# Changes to a minibinder against a Novosphingobium cupin

The target is a cupin type-2 domain-containing protein from an unclassified Novosphingobium.

Target sequence: MPKIVLMRDAESEWEQVDGDWKAKYAKGDASLRFKRLMRHGMAGMPNVQRTEYMPHHHEPPHSHPEDEVIFVLSGTLFHGRDRLGFGDAIYVARDTTYSLRTEEEGASFVRVGFGDLSAPAA

Starting minibinder: MEIKELIKELALYFFENADKSKSAGKVYNEFADAAYDLYEENGYDVYDADEVAWEYFLKYVLP

Predicted structure:
């Protein structure tokens, strides 16, 4: 396996994702999209995604079996009442429940998921 | 009154009074913000409100 791997944004495709909770609203238009830049199945590489949340998007409470860092690129990302803008980051340990949301600006960020999925959380 | 009962009352208020022309995401932002106020005013951690706010939004605001 190569020791250096490059992933070009221009060669990555957007994936659209609609949230389940939109089906319960009178008019749900919140959405997100992301580019998968790296996947953990590629010989121990972390999951790396560039994600965009539309205005007023809500990522409902959930957890992941991996640790993650989110680094904000634009707009405003909310965790509760914590406002995260360009250059801010949030770390979430595996198996920790959290939610994210946006207001009028939406947000974009890089999400890095890492850690051994077969091991207990640290 | 227990915090969950306060959030339920808030949700029932939103059920009766929320502007139906707003997107679901915008209504949730308003509801969650009010739920965070209730948590803070009663000495709770805002981070603990997210699961209750979402659950009660689905259960009482959107039925």
């Amino acid at each position: 396996m190569p020791k250096i791997v490059l992933m070009r944004d221009a060669e990555s495709e957007w994936e659209q994702v609609d949230g389940d909770w939109k089906a319960k609203y009178a008019k749900g238009d919140a959405s997100l999209r992301f580019k998968r830049l790296m996947r953990h199945g590629m010989a121990g590489m972390p999951n790396v995604q560039r994600t965009e949340y539309m205005p007023h998007h809500h990522e409902p409470p959930h957890s992941h079996p991996e640790d993650e860092v989110i680094f904000v690129l634009s707009g405003t990302l909310f965790h509760g009442r914590d406002r995260l803008g360009f250059g801010d980051a949030i770390y979430v340990a595996r198996d920790t429940t959290y939610s994210l949301r946006t207001e009028e600006e939406g947000a974009s960020f890089v999400r890095v998921g890492f850690g051994d999925l077969s091991a207990p959380a640290a | 009154m227990e915090i969950k009962e306060l959030i339920k009352e808030l949700a029932l208020y939103f059920f009766e009074n929320a502007d139906k022309s707003k997107s679901a995401g915008k209504v949730y932002n308003e509801f969650a913000d009010a739920a965070y106020d209730l948590y803070e005013e009663n000495g709770y951690d805002v981070y603990d409100a997210d699961e209750v706010a979402w659950e009660y939004f689905l259960k009482y605001v959107l039925p």

All structures and binding effects here are computed predictions, so experiments might show something different.

## L62M

Binder L62, in the C-terminal loop, rests against target Y25. Methionine is predicted to be tolerated, with no clear gain, and the starting design remains the reference. M62 reaches target W21 and K22 as well as Y25, so either hydrophobic side chain seems to suit this aromatic patch.

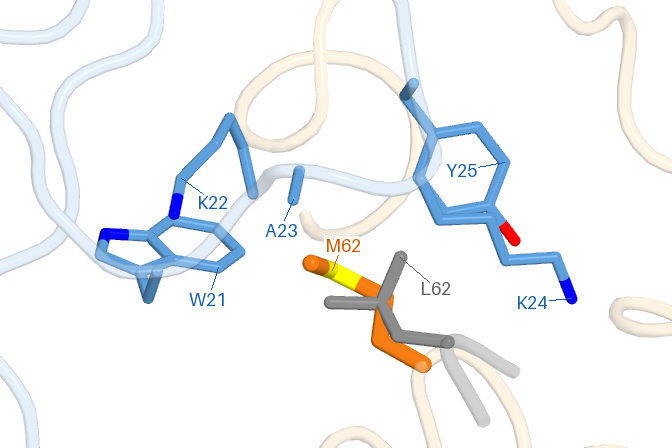
L62M near target W21, K22 and Y25, with the old side chain gray, the new one orange and target residues blue. Dashes in these pictures mark polar contacts in a single prediction; only those that persist from model to model count as bonds in the text.

## K26V/A32I/Y47H

In binder helix 2, K26 touches target H56 and A32 has no steady partner. In helix 3, Y47 lies against target H79 and D82, hydrogen-bonding to the latter. The design comes out ahead in the prediction and becomes the reference. V26 keeps H56, H47 keeps H79, and I32 reaches target R101. Added packing against the arginine may help, but the changes are not separated here.

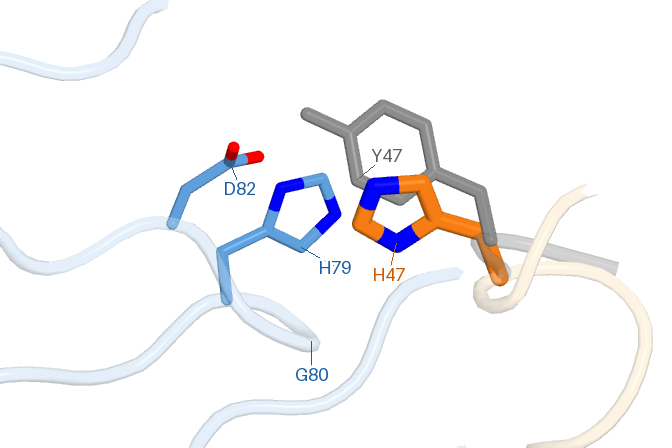
Y47H with target H79, G80 and D82.

## F15Q

Binder F15, in helix 1, makes no lasting contact with the target. Predicted binding is stronger with glutamine, and this design becomes the reference. Q15 is also out of contact, while binder A24 picks up contact with target Y25. The benefit may be indirect, through the way the helices settle.

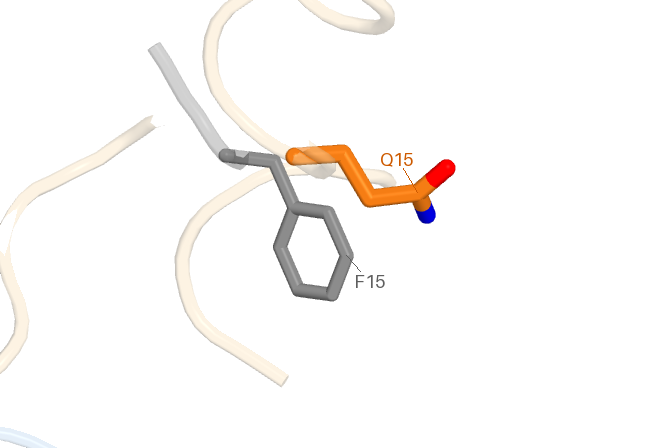
F15Q, with no target residue close enough to draw.

## S23L/D50E/P63R

Binder loop residue S23 grazes target Y25 to G28, D50 in helix 3 hydrogen-bonds to target S99, and terminal P63 forms a backbone hydrogen bond with target K24. The predicted effect is strongly negative, and the changes are dropped. E50 keeps its bond, but L23 only brushes target D29, R63 loses contact, and binder E40 stops packing against target R81. These scattered losses single out no one change.

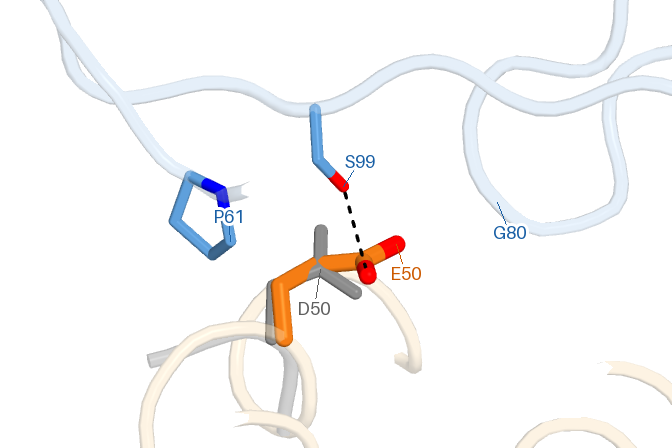
D50E with target P61, G80 and S99.

## D33Y

Binder D33, in helix 2, holds target R81 through a salt bridge and a backbone hydrogen bond. The tyrosine design is predicted to bind more weakly. Y33 instead packs and hydrogen-bonds with target R101 and E103, and binder Y28 also reaches R101, while binder H47 loses a hydrogen bond that the reference makes to target D82. The new contacts apparently cannot replace the charge pair.

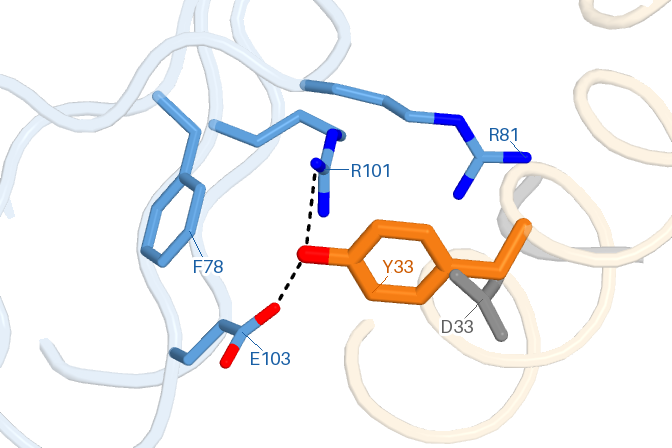
D33Y with target F78, R81, R101 and E103.

## V26K/N29S/H47Y

Binder V26 touches target H56, and H47 engages target H79 and D82. N29, in helix 2, hydrogen-bonds to target H56, R101 and the T102 backbone. The combination comes out behind in the prediction. The restored K26 and Y47 keep those positions' partners, with Y47 adding target G80, but S29 bonds only to H56. Serine may be too short to span the site, although its effect is not isolated.

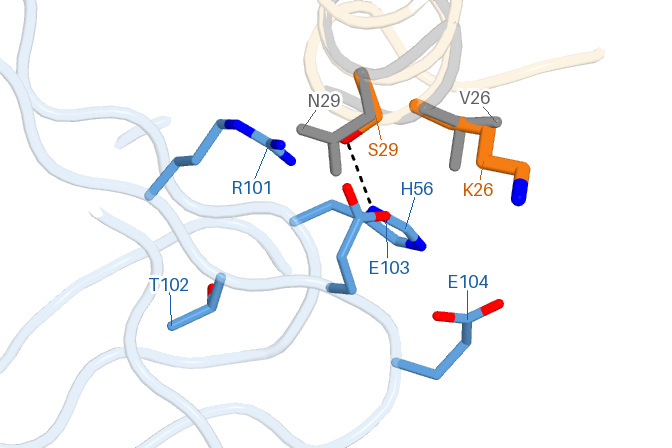
N29S and V26K with target H56, R101, T102 and E103.

## N29K

This change alone replaces the binder amide linking target H56, R101 and T102. It is predicted to be damaging. K29 trades those hydrogen bonds for a salt bridge with target E103, and binder D33 loses its salt bridge to target R81. A long, positive side chain probably fits poorly where a compact amide sat.

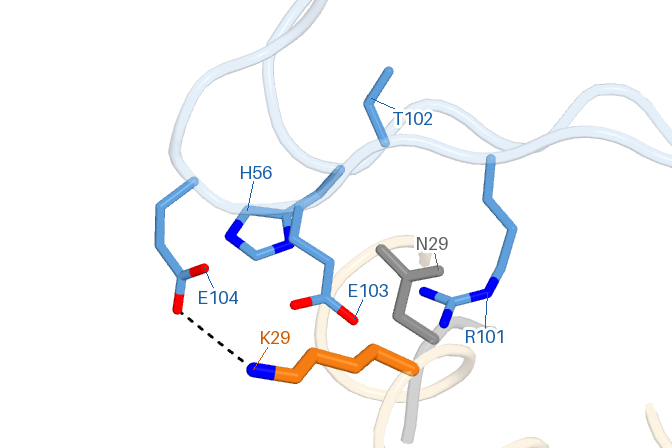
N29K with target H56, R101, T102 and E103.

## A18N/D19E/S23V

All three positions lie in the loop before binder helix 2. A18 and D19 brush target Y25, and S23 skims target Y25 to G28. Predicted binding is weaker. None of the replacements holds a steady contact. The lost contacts were light, so an altered loop shape may contribute.

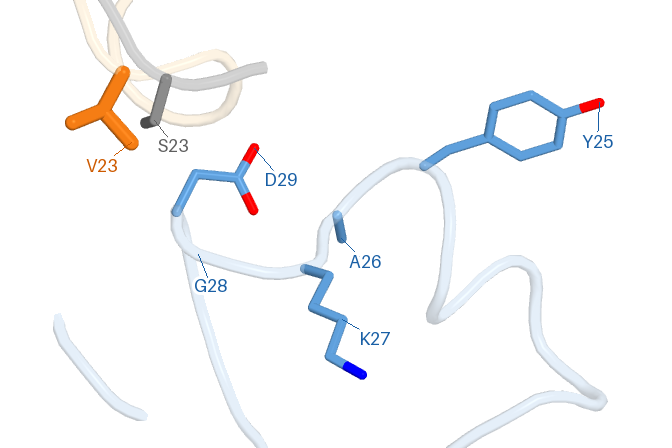
S23V beside target Y25 to D29.

## N29D

Aspartate keeps the shape of binder N29, the partner of target H56, R101 and T102, but adds a negative charge. The design falls far behind in the prediction. Only the H56 bond survives, even though R101 is positively charged. With serine and lysine also losing the R101 and T102 bonds, the site seems to need both asparagine's size and its ability to donate and accept hydrogen bonds.

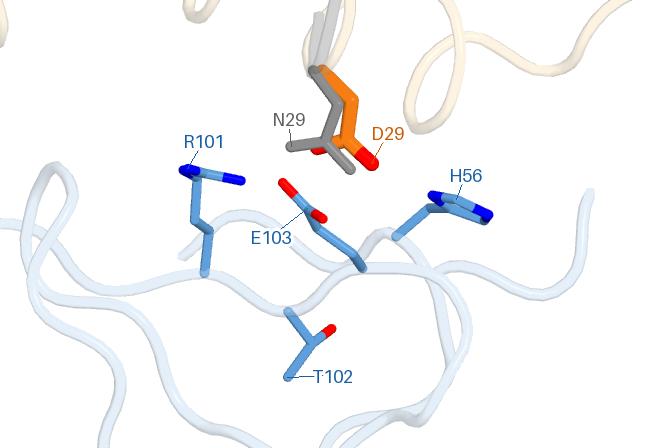
N29D with target H56, R101, T102 and E103.

## E40Q/D50A/L62S

Binder E40, in helix 2, forms a salt bridge with target R81. D50 bonds to target S99, and L62 now covers target W21 and Y25. Together the changes are predicted to be highly damaging. Q40 still hydrogen-bonds to R81 but lacks the charge, A50 only skims target P61 and S99, and S62 leaves the aromatic patch. Any of these losses could contribute.

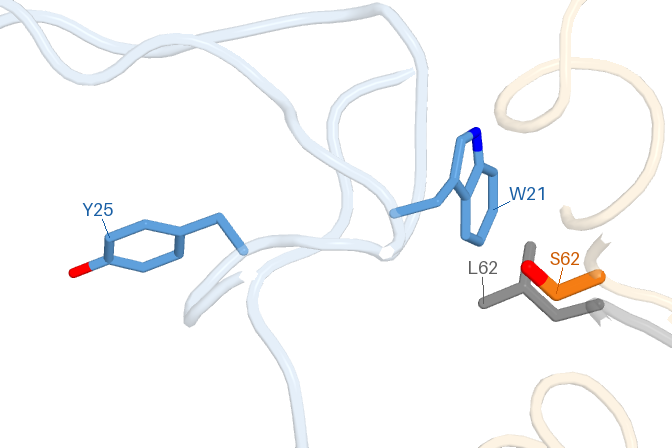
L62S with target W21 and Y25.

## K22R/A24Y/Y28L

Binder loop residue K22 pairs its backbone with that of target A26. In helix 2, A24 nestles against target W21 and Y25, while Y28 packs and hydrogen-bonds with target H58. The predicted effect is negative. R22 loses contact, Y24 retains only Y25, and L28 touches H58 without a hydrogen bond. Binder N29 gains a bond to H58, but I32 leaves target R101, suggesting a less snug fit overall.

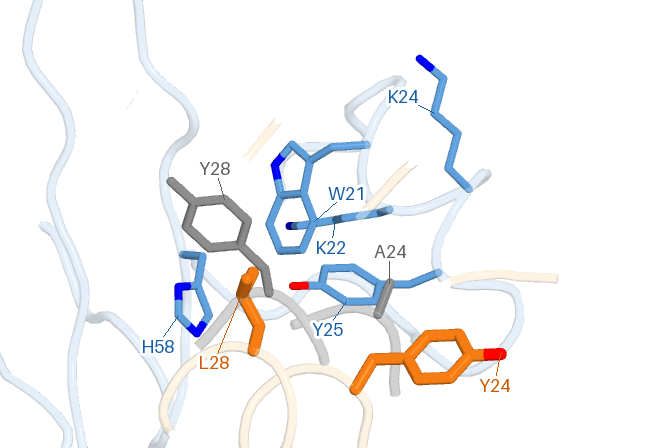
A24Y and Y28L with target W21, Y25 and H58.

## H47Y

Binder H47 lies against target H79 and bonds to target D82. Restoring tyrosine leaves predicted binding about the same, and the reference keeps histidine. Y47 makes both interactions and adds target G80, so either polar ring appears suitable. The earlier gain from K26V/A32I/Y47H therefore probably comes from position 26, position 32 or both.

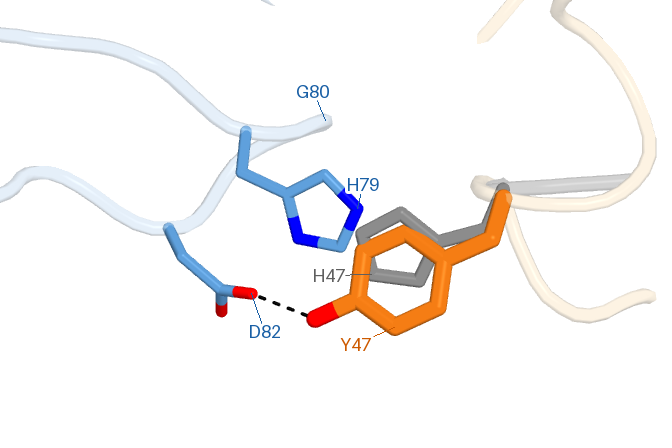
H47Y with target H79, G80 and D82.

## V26M/V27G/I32L

Along binder helix 2, V26 contacts target H56, V27 target Y25, and I32 target R101. The design comes out far behind in the prediction. Its placement on the target is too uncertain for new contacts to be read. Glycine removes a packing side chain and can destabilize a helix, but the other changes may matter too.

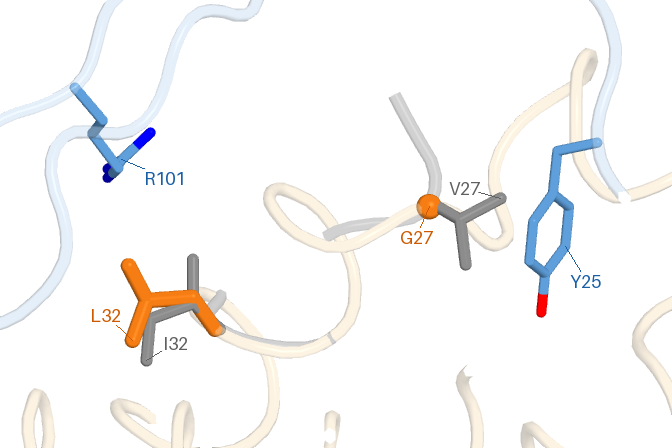
I32L and V27G with target Y25 and R101, the variant laid onto the earlier design's pose.

## D50H

Binder D50 hydrogen-bonds to target S99. With histidine, the design is predicted to bind much more weakly. H50 presses against target P61 and S99 without that bond, and binder E40 no longer packs against target R81. The site may need a short carboxylate. The poor results with glutamate and alanine agree, though both came with other changes.

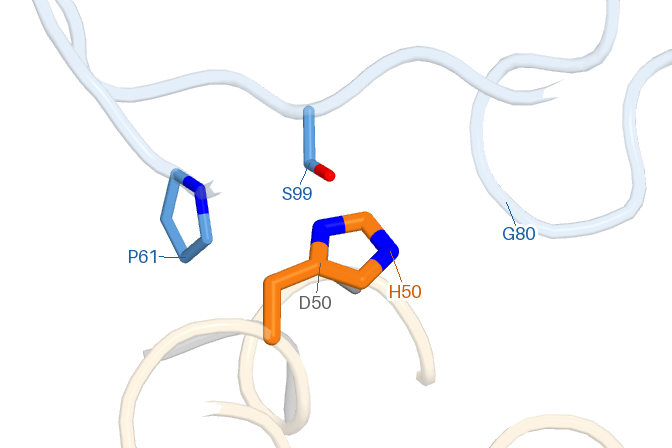
D50H with target P61, G80 and S99.

## S21Y

Binder loop residue S21 makes only glancing contact with target A26. Tyrosine is predicted to be damaging. Y21 finds no steady partner, and binder H47 loses its bond to target D82. The binder may shift, but the local contacts do not explain the result.

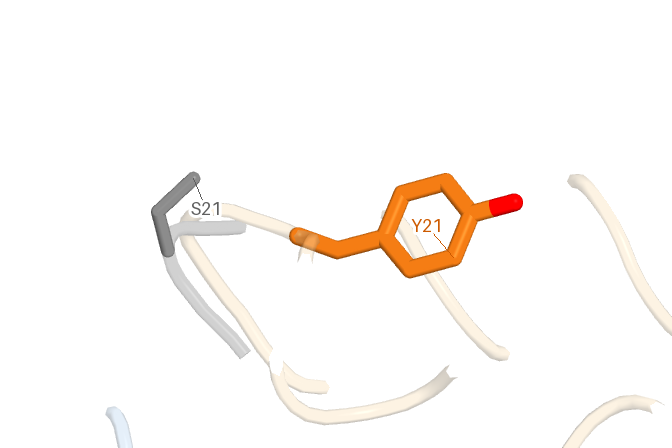
S21Y, the old binder laid onto the new pose, with no target residue close enough to draw.

## E51D

Binder E51, in helix 3, lies against target P61 and T97. Predicted binding is weaker with aspartate. D51 has the same charge but only grazes these residues, which suggests that glutamate's extra methylene provides useful reach.

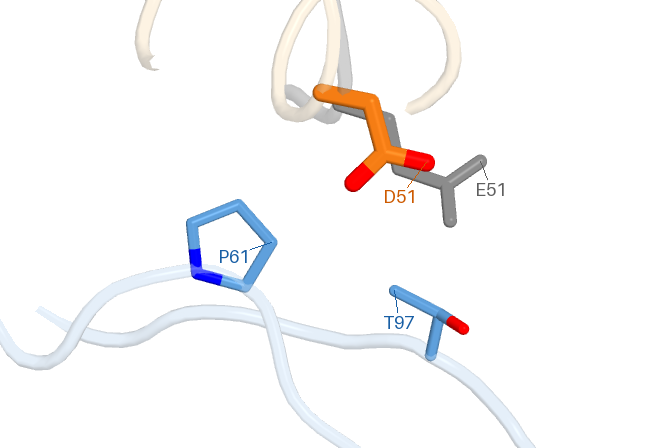
E51D with target P61 and T97.

## Y28W/Y36I/E51R

Binder Y28 bonds to target H58, Y36 in helix 2 covers target G80 and R81, and E51 meets target P61 and T97. The predicted effect is strongly negative. W28 touches H58 without the bond, I36 keeps its partners, and R51 hardly makes contact. Binder D50 gains a bond to H58, while E40 loses packing against R81. Arginine's poor contact suggests that length alone is insufficient at position 51, though the loss cannot be assigned to it.

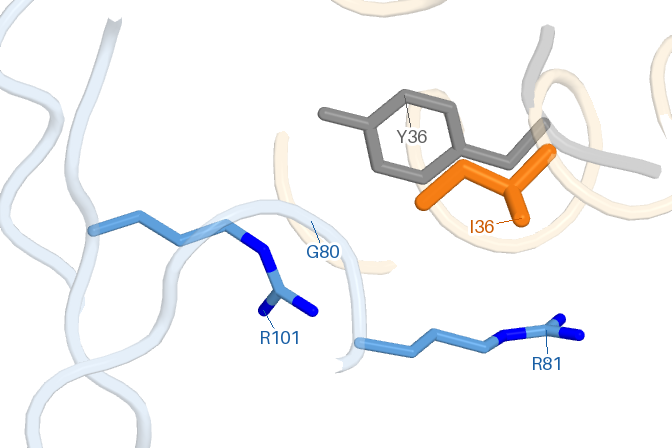
Y36I with target G80, R81 and R101.

## K22A/D33S/E51N

Binder K22 bonds through its backbone to target A26, D33 pairs with target R81, and E51 contacts target P61 and T97. Predicted binding is much weaker. A22 loses contact, S33 keeps the backbone hydrogen bond but not the salt bridge, and N51 only brushes its neighbors. The latter two losses echo D33Y and E51D and may add up.

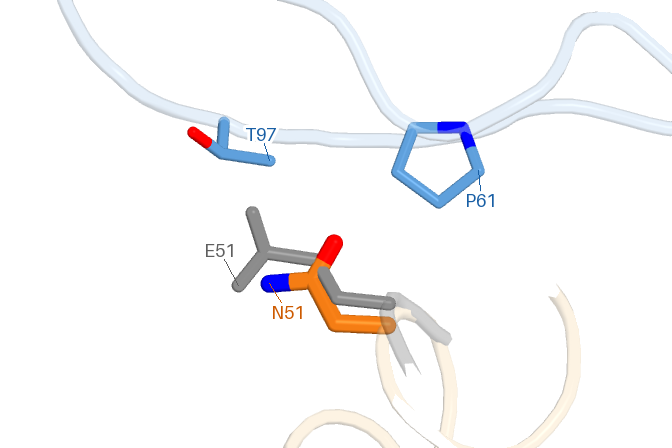
E51N with target P61 and T97.

## Y28H

Binder Y28 packs against target H58 and hydrogen-bonds to it. Histidine is predicted to be tolerated, and the reference is unchanged. H28 keeps the packing without the bond, so that bond appears dispensable.

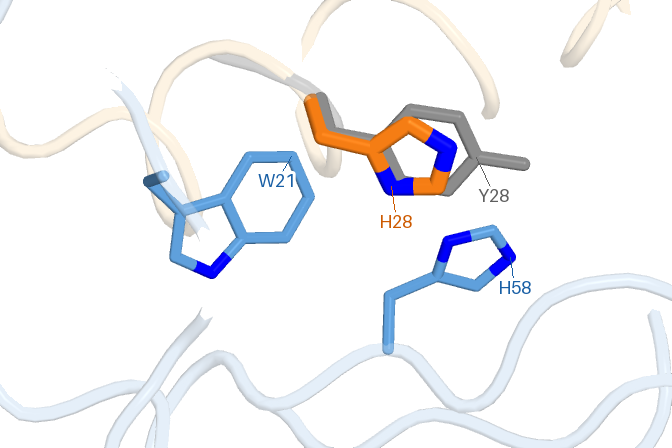
Y28H with target W21 and H58.

## The final design and what the target favors

The best design carries F15Q/K26V/A32I/Y47H. It comes out far ahead of the start in the prediction, with a confidently modelled interface.

Final sequence: MEIKELIKELALYFQENADKSKSAGVVYNEFIDAAYDLYEENGYDVHDADEVAWEYFLKYVLP

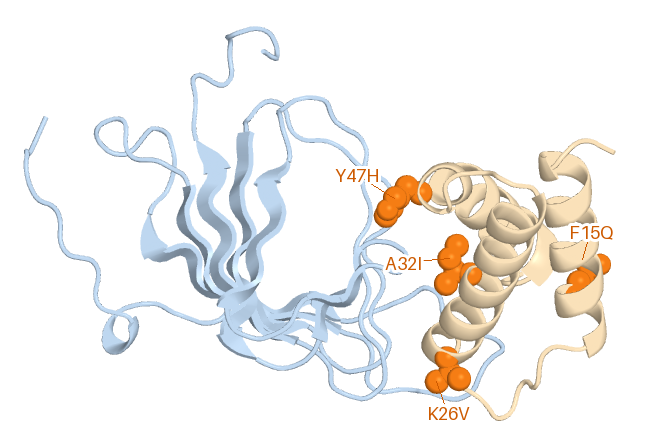
The whole final complex, with the target pale blue, the binder pale orange and side chains that differ from the start as orange spheres.

The predictions favor a precise polar core on the binder: asparagine at 29 for target H56, R101 and T102, aspartate at 33 for target R81, aspartate at 50 for target S99, and glutamate at 51 against target P61 and T97. Binder D37 and E40 also pair with R81, although neither is changed alone.

Around this core, the favored design sets binder A24, V27, F57 and L62 against the target's W21/Y25 patch, V26 against target H56, and I32 against target R101. Binder Y36 covers target G80 and R81, and W54 meets target H58, P60 and P61, though W54 is never varied. Tyrosine or histidine serves at binder positions 28 and 47, and leucine or methionine at 62. Away from the interface, glutamine is preferred to phenylalanine at 15.

The predictions argue against charging binder position 29, removing the acid at 33, enlarging 50 or shortening 51. They also counsel caution in the binder loop from 18 to 23, where every design with a change falls behind despite the mostly light contacts there.